# Fitting a helical minibinder to a bacterial BFN domain

A phenylalanine on a loop of the target, a bacterial BFN domain-containing protein, rests against the third and fourth helices of a 78-residue minibinder. Every structure and every verdict on binding here comes from computation, not measurement.

Target sequence: MSADGFTRMSLYGINLDLFSSSPIVILKVEGENRYLPIWIGQPEARAILMKLQNTEFPRPLTHDLAANLITELGGTMERVTVTELKDSTFFATISIEIGGRIVEVDSRPSDAIALAVRSGAEIFASDEVIEEAAVVFEEGMEETSEEEVVEKFKEWMNRVSPEDFK

Starting binder: SKAEKMKIVLEAIIRLFIKYKMPEDLFKKFVKAVDAYLNGDPSAFKDIYDYSKEAYDQNEKFKRFIVLFLTFFLRSLQ

Modelled complex:
């Protein structure tokens, strides 16, 4: 964060923007109640979801193939970084170690994340992107920890139905 | 009870809307619609959707907040 300008993120999930019908990938700032939604395409959302749900196919799909190519050429995916938000477009970089050197590849965040979930590479975002686009879900309304409030919110969301209010 | 816990969580969500400076009239309509829905008026869901769309259209910050809110709220309905 302050030292290198990048912060570790975790993949929270994939959901749908009901107004645009576009999928969103949601990254969570580790240790904080800040969430970064990134609008992505349907094919990339599917690729992420299939890996998260451990859905397998007889033949490698595109992101499986891309991950396999990196490995077969002697590369190791070190990290994925969401680097910049420019004119409502997010940019990312895939950092690959090959033969003792780092090769950085420009990528859409959607593709980079799809590869990260396959390789186990860590996901980062620049502090600038987080400050501009991340959303705080809780702001000191409770005296409890922010993580506890987020977990209570998630628990409530998973258990509540309209019939519970009658 | 579940109902009391859910009301507390919904109030926290509503306070987050205040934090992002939702227009006061829109906020009041949204709160009224959520309250009606929680008290068993299923038709209030359309109001929640419509007012969420109105907030979504305000600016990029509201857009990001609204899609996350609906993500969490709608999961609770299923």
């Amino acid at each position: 964060m302050s030292a290198d300008g990048f912060t570790r993120m975790s993949l929270y999930g994939i959901n749908l923007d009901l107004f645009s019908s576009s999928p969103i990938v949601i990254l969570k700032v580790e240790g904080e109640n800040r969430y970064l939604p990134i609008w992505i395409g349907q094919p990339e959302a599917r690729a992420i979801l299939m890996k998260l749900q451990n859905t397998e196919f007889p033949r490698p799909l595109t992101h499986d193939l891309a991950a396999n190519l990196i490995t077969e050429l002697g590369g190791t995916m070190e990290r994925v970084t969401v680097t910049e938000l420019k004119d409502s477009t997010f940019f990312a970089t895939i950092s690959i170690e090959i033969g003792g050197r780092i090769v950085e590849v420009d990528s859409r965040p959607s593709d980079a994340i799809a590869l990260a979930v396959r390789s186990g590479a860590e996901i980062f975002a620049s502090d600038e992107v987080i400050e501009e686009a991340a959303v705080v879900f809780e702001e000191g309304m409770e005296e409890t920890s922010e993580e506890e409030v987020v977990e209570k919110f998630k628990e409530w969301m998973n258990r509540v139905s309209p019939e519970d209010f009658k | 009870s579940k109902a009391e816990k859910m009301k507390i969580v919904l109030e926290a969500i509503i306070r987050l809307f205040i934090k992002y400076k939702m227009p006061e009239d829109l906020f009041k309509k949204f709160v009224k619609a959520v309250d009606a829905y929680l008290n068993g008026d299923p038709s209030a869901f359309k109001d929640i959707y419509d007012y969420s769309k109105e907030a979504y259209d305000q600016n990029e910050k509201f857009k990001r907040f609204i899609v996350l809110f609906l993500t969490f709220f709608l999961r609770s309905l299923q």

That phenylalanine is target F19. Binder helix 4 also crosses the target's strands, meeting I24, I26, Y35, P37 and W39, and reaches a second target loop carrying V135 and F137. Each trial changes the baseline, meaning the best design so far, and is compared with it. All changes are in the binder.

## Helix 4 against the strands

Trial 1 makes the change L68Y in helix 4, where the leucine sits among target I26, Y35, P37 and V135. In this binder, L68Y sharply reduces predicted binding. The variant has no reliably modelled pose, so its contacts are unknown. A rigid aromatic ring with a polar hydroxyl may simply be too large for this hydrophobic pocket.

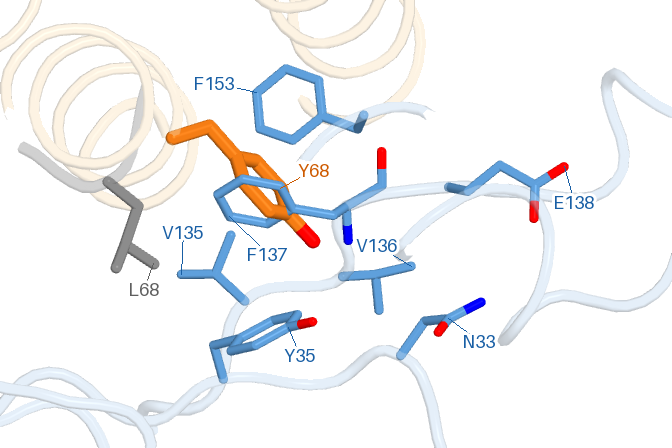
L68Y laid onto the baseline pose, with the old side chain in gray, the new one in orange, and target residues including Y35, V135 and F137 in blue. Throughout, dashed lines are the polar contacts of just the one model drawn; some don't hold up in repeat predictions, and the text doesn't count them.

Trial 2 tests V67R next door, replacing a valine that touches target D17, I24 and W39. V67R is a large loss for predicted binding. Again no dependable pose emerges. Arginine could in principle pair with the aspartate, but its long, charged side chain probably cannot fit the partly hydrophobic space that holds valine.

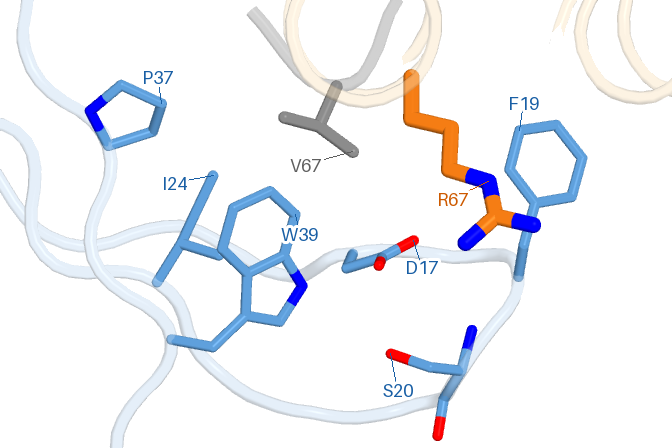
V67R laid onto the baseline pose, near target D17, I24, P37 and W39.

Trial 3 combines E11Y and L68I. Binder E11, in helix 1, has no lasting contact with the target, while L68 occupies the pocket between the strands and target V135. All told, the double variant is predicted to bind more strongly, and it becomes the baseline.

The pose shifts, and I68 keeps the leucine's partners while adding target F137. Binder Y11 only grazes target V149 and F153. Binder V67, F69 and F72 gain contacts with target P37, E142 and E139, respectively. Isoleucine branches closer to the backbone than leucine and may seat the helix better, but the credit cannot be divided between the changes.

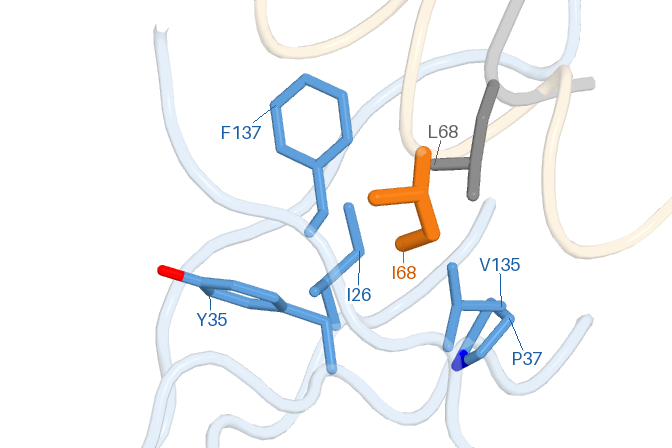
L68I with the old binder laid onto the new pose, among target I26, Y35, P37, V135 and F137.

## The second loop and its neighbouring pocket

Trial 4 introduces F65H in helix 4, where the phenylalanine lies against target V135, F137 and M141. The prediction for F65H is improved binding relative to the baseline, so the change is carried forward. Of those partners, histidine keeps only V135. Meanwhile binder Y11 reaches target E146, and binder K61 forms a hydrogen bond to the backbone of target E132. The smaller, more polar ring may let neighbouring parts settle together, even though it touches less itself.

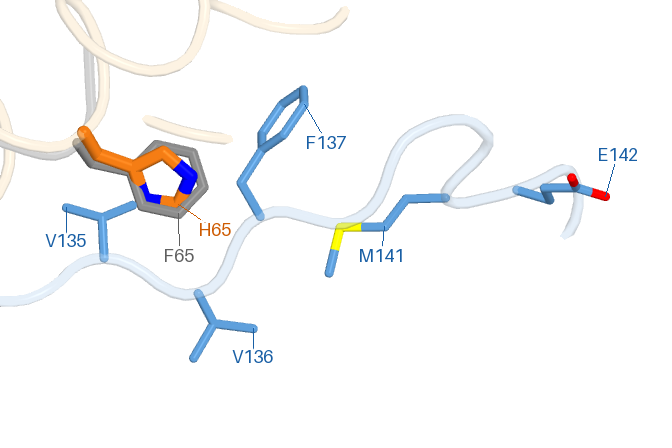
F65H beside target V135, F137 and M141.

Trial 5 makes I68W, replacing the isoleucine surrounded by target I26, Y35, P37, V135 and F137. In this binder, I68W greatly reduces computed binding. Tryptophan loses target P37, the pose shifts, and the hydrogen bond from binder K61 disappears. New contacts, including a salt bridge from binder K19 to target E138, do not compensate. As with tyrosine, the likely problem is too much bulk for the pocket.

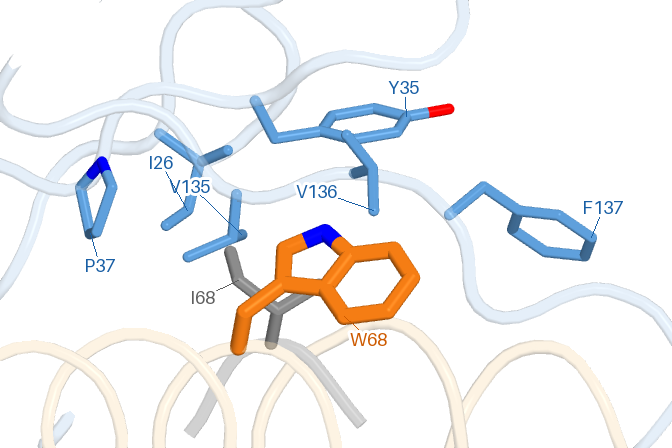
I68W among target I26, Y35, P37, V135 and F137.

## Polar contacts around the core

Trial 6 tests K61T, replacing the helix 4 lysine that hydrogen-bonds to the backbone of target E132. K61T is a loss for predicted binding. Threonine makes no persistent target contact, probably because it is too short to span the gap. Binder Y11 also loses target E146, and binder R75 loses a hydrogen bond to target Y12.

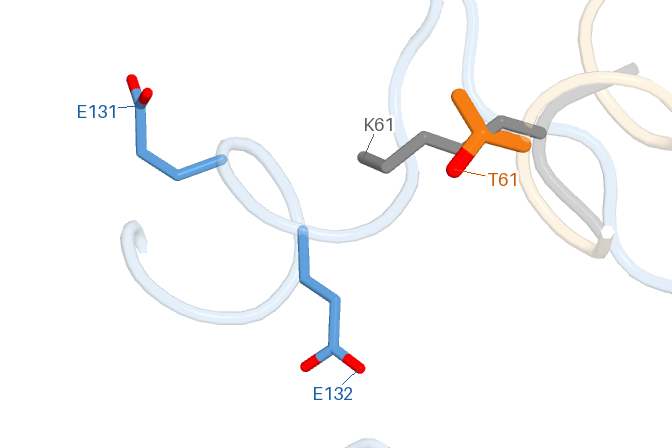
K61T near target E131 and E132.

Trial 7 pairs E24R in helix 2 with K53Q in helix 3. The glutamate only brushes target W156 and R159, and the lysine lies against target F19. All told, this variant is expected to bind more weakly. R24 forms a salt bridge with target D164 and Q53 keeps target F19, but binder K61 loses its backbone hydrogen bond. That loss may contribute, although neither change is tested alone. A new salt bridge does not guarantee a better interface.

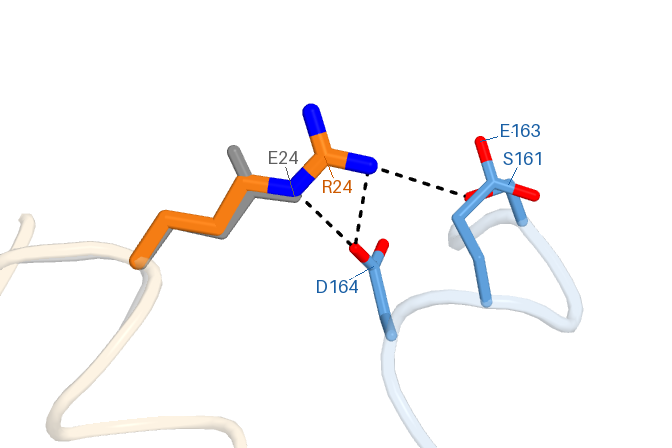
E24R with the old binder laid onto the new pose, near target S161, E163 and D164.

Trial 8 introduces T71N in helix 4, where threonine hydrogen-bonds to target N15 and touches both N15 and I26. Modelled binding for T71N is weakened relative to the baseline. Asparagine keeps the same partners and the hydrogen bond, so local contacts do not explain the result. Farther away, binder Y11 loses target E146, and binder K28 loses its salt bridge with target D164. Threonine's methyl group may suit the neighbouring isoleucine better than an amide does.

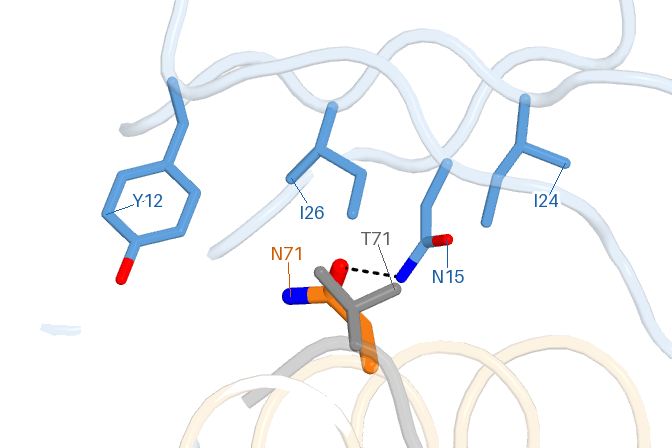
T71N beside target Y12, N15, I24 and I26.

## The hydrophobic face between the loops

Trial 9 combines Y56W and I68M. Binder Y56, in helix 3, hydrogen-bonds to target D17 and rests on D17 and F19, while binder I68 fills the pocket by the strands. In this binder, the pair greatly reduces predicted binding, and no trustworthy pose remains. Tryptophan lacks the tyrosine hydroxyl, and methionine replaces a compact branched shape with a flexible chain. Either or both could be responsible.

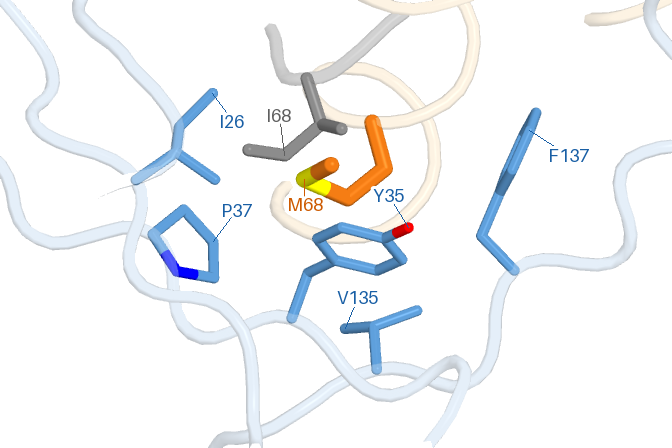
I68M with target I26, Y35, P37, V135 and F137.

Trial 10 makes F69L in helix 4, where the phenylalanine contacts target F137. F69L is a gain for predicted binding and joins the baseline. Leucine keeps that contact, while binder F27 loses target W156 and binder K28 loses target D164, salt bridge included. These contacts do not explain the improvement. One possibility is that a smaller aliphatic side chain fits more easily against the target's ring.

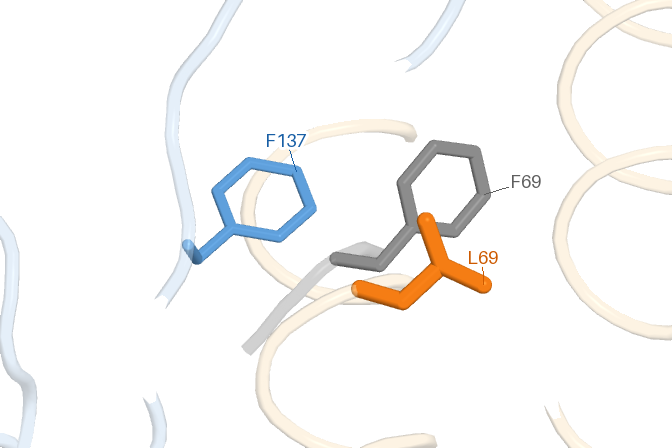
F69L beside target F137.

Trial 11 tests H65M, replacing the histidine that touches target V135. All told, the H65M variant is predicted to bind more weakly. Methionine touches the same valine, but the pose shifts. Since histidine has now fared better than both phenylalanine and methionine, this position may prefer a compact polar ring to a hydrophobic side chain.

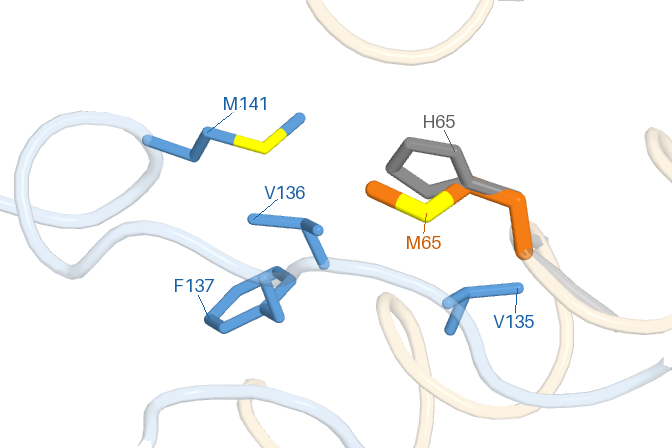
H65M with the old binder laid onto the new pose, near target V135, F137 and M141.

Trial 12 pairs I8V in helix 1 with F72R in helix 4. The isoleucine touches target E143, and the phenylalanine sits among target Y12, Y35, F137 and E139. For this pair, computed binding is weakened relative to the baseline.

In a shifted pose, V8 only skims target E142, and R72 keeps the aromatic partners but loses target E139. Binder R75 gains a hydrogen bond to the backbone of target Y12, while binder T71 loses its bond to target N15. A charge may be poorly suited to this aromatic cluster, though I8V could also contribute.

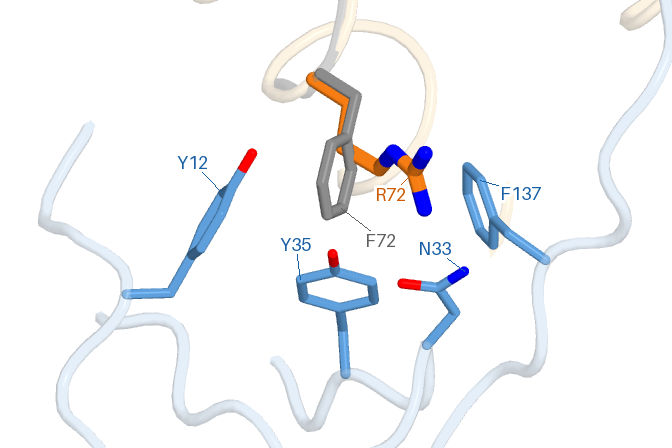
F72R with the old binder laid onto the new pose, among target Y12, Y35 and F137.

Trial 13 combines A12L and F72Y. Binder A12, in helix 1, has no stable target contact, and binder F72 occupies the aromatic cluster just described. In this binder, the two changes reduce predicted binding.

L12 reaches target M141. Y72 leaves target Y12 and Y35, lying against F137, E139 and M141 and hydrogen-bonding to E142. As the pose shifts, helix 1 gains target F153 and W156, but binder I68 loses target V135 and binder T71 loses its bond to target N15. Either change may be drawing helix 4 out of position.

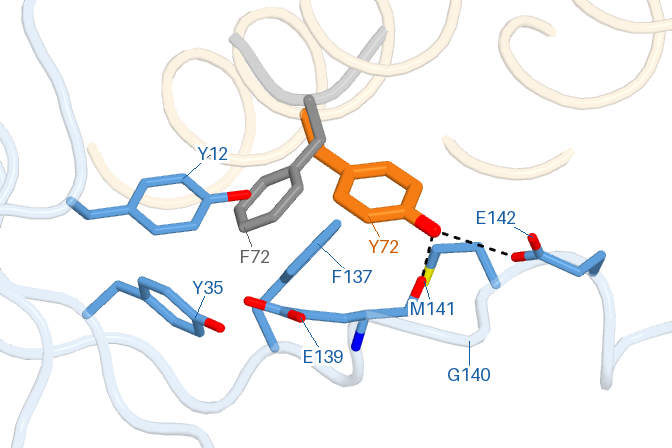
F72Y near target Y12, Y35, F137, M141 and E142.

## The F19 loop

Trial 14 introduces L70F, replacing a helix 4 leucine that rests against target F19. L70F is essentially binding-neutral in the prediction, and the baseline keeps leucine. Phenylalanine retains target F19 and adds L18, while binder F27 regains target W156. There appears to be room for a larger hydrophobic group here, but little benefit from it.

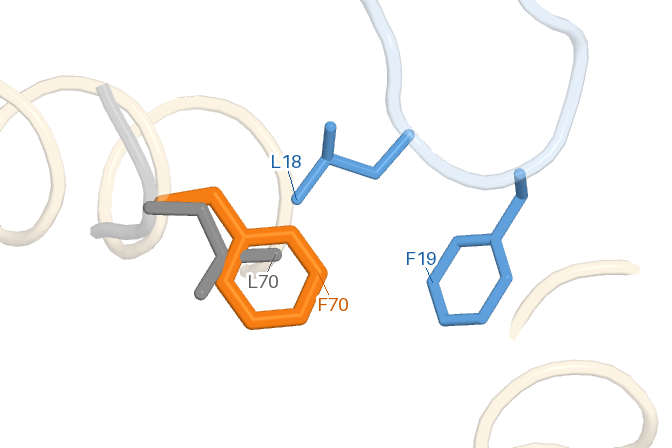
L70F beside target L18 and F19.

Trial 15 makes L70K at the same contact with target F19. All told, the L70K variant is expected to bind far more weakly. Lysine hydrogen-bonds to the backbone of target L16 and touches L18, but no longer meets F19. Binder S52 and I66 also lose that ring, and binder V67 loses target D17. Because phenylalanine is tolerated, charge is a likelier cause than size: lysine seems to disrupt the hydrophobic cradle around the loop.

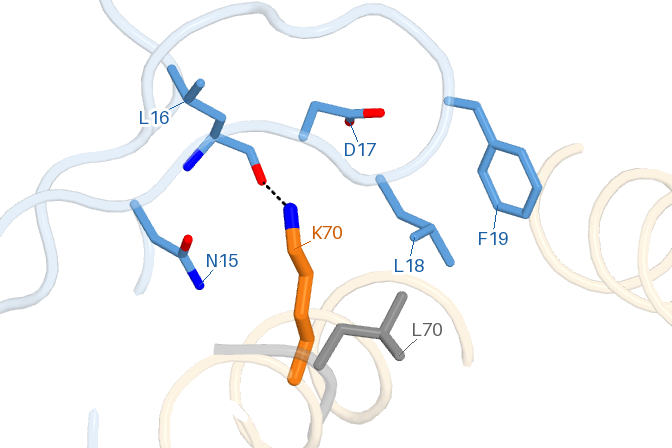
L70K near target L16, D17, L18 and F19.

## Helix 1 at the acidic edge

Trial 16 tests I8N, replacing the helix 1 isoleucine that lies against target E143. Predicted binding for I8N is about unchanged relative to the baseline, which keeps isoleucine. Asparagine makes only glancing contact with target E143 and E146, suggesting that the original packing contributes little.

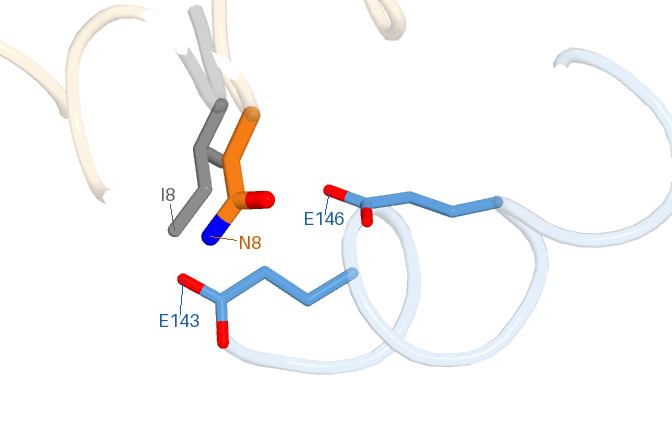
I8N near target E143 and E146.

Trial 17 makes I8M, again replacing the isoleucine beside target E143. In this binder, I8M does not appreciably alter modelled binding and is not carried forward. Methionine keeps the contact, and binder I14 gains target F153. Tolerance of both asparagine and methionine hints that F72R is the more costly change in trial 12, although I8V is never isolated.

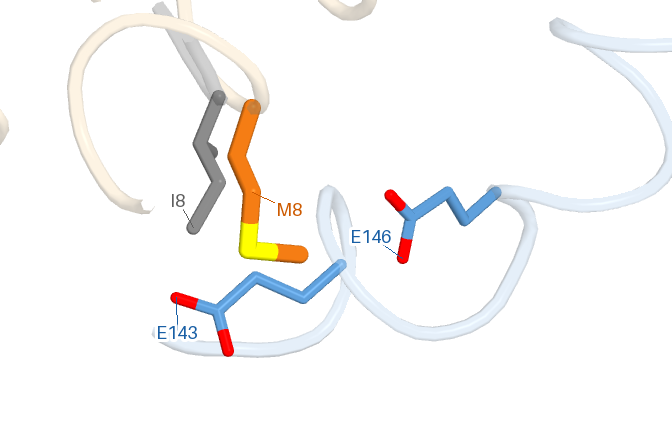
I8M near target E143 and E146.

## The interface as a whole

The best design overall comes from trial 10 and carries E11Y, F65H, L68I and F69L. It is predicted to bind far more strongly than the starting binder, and its interface is modelled with confidence.

Final binder: SKAEKMKIVLYAIIRLFIKYKMPEDLFKKFVKAVDAYLNGDPSAFKDIYDYSKEAYDQNEKFKRHIVILLTFFLRSLQ

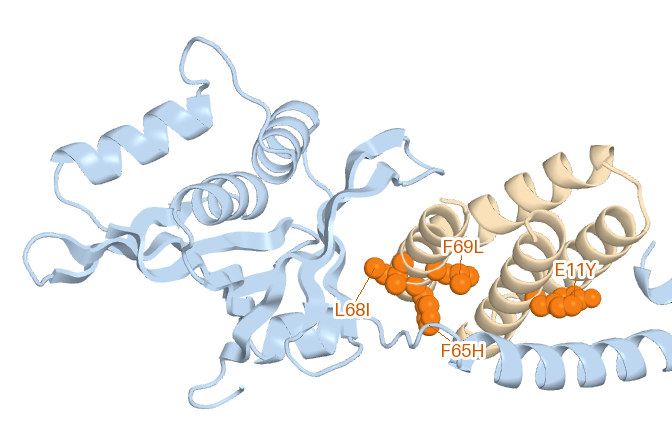
The whole final complex, with the target in pale blue, the binder in pale orange and the side chains that differ from the start as orange spheres.

The predictions favor a binder whose helix 4 lays modestly sized hydrophobic side chains on the target: valine at 67 against target I24 and W39, isoleucine at 68 in the central pocket, and leucine at 69 beside target F137. Position 70 takes leucine or phenylalanine against target F19. Binder Y56 and F72 are worth retaining, though their replacements are tested only alongside other changes.

Around this core, the predictions favor histidine at binder position 65, threonine at 71 beside target N15, and lysine over threonine at 61. Position 8 is permissive. They disfavor large aromatics at 68, arginine at 67 and lysine at 70, as well as changes that gain peripheral contacts while disturbing the seat of helix 4.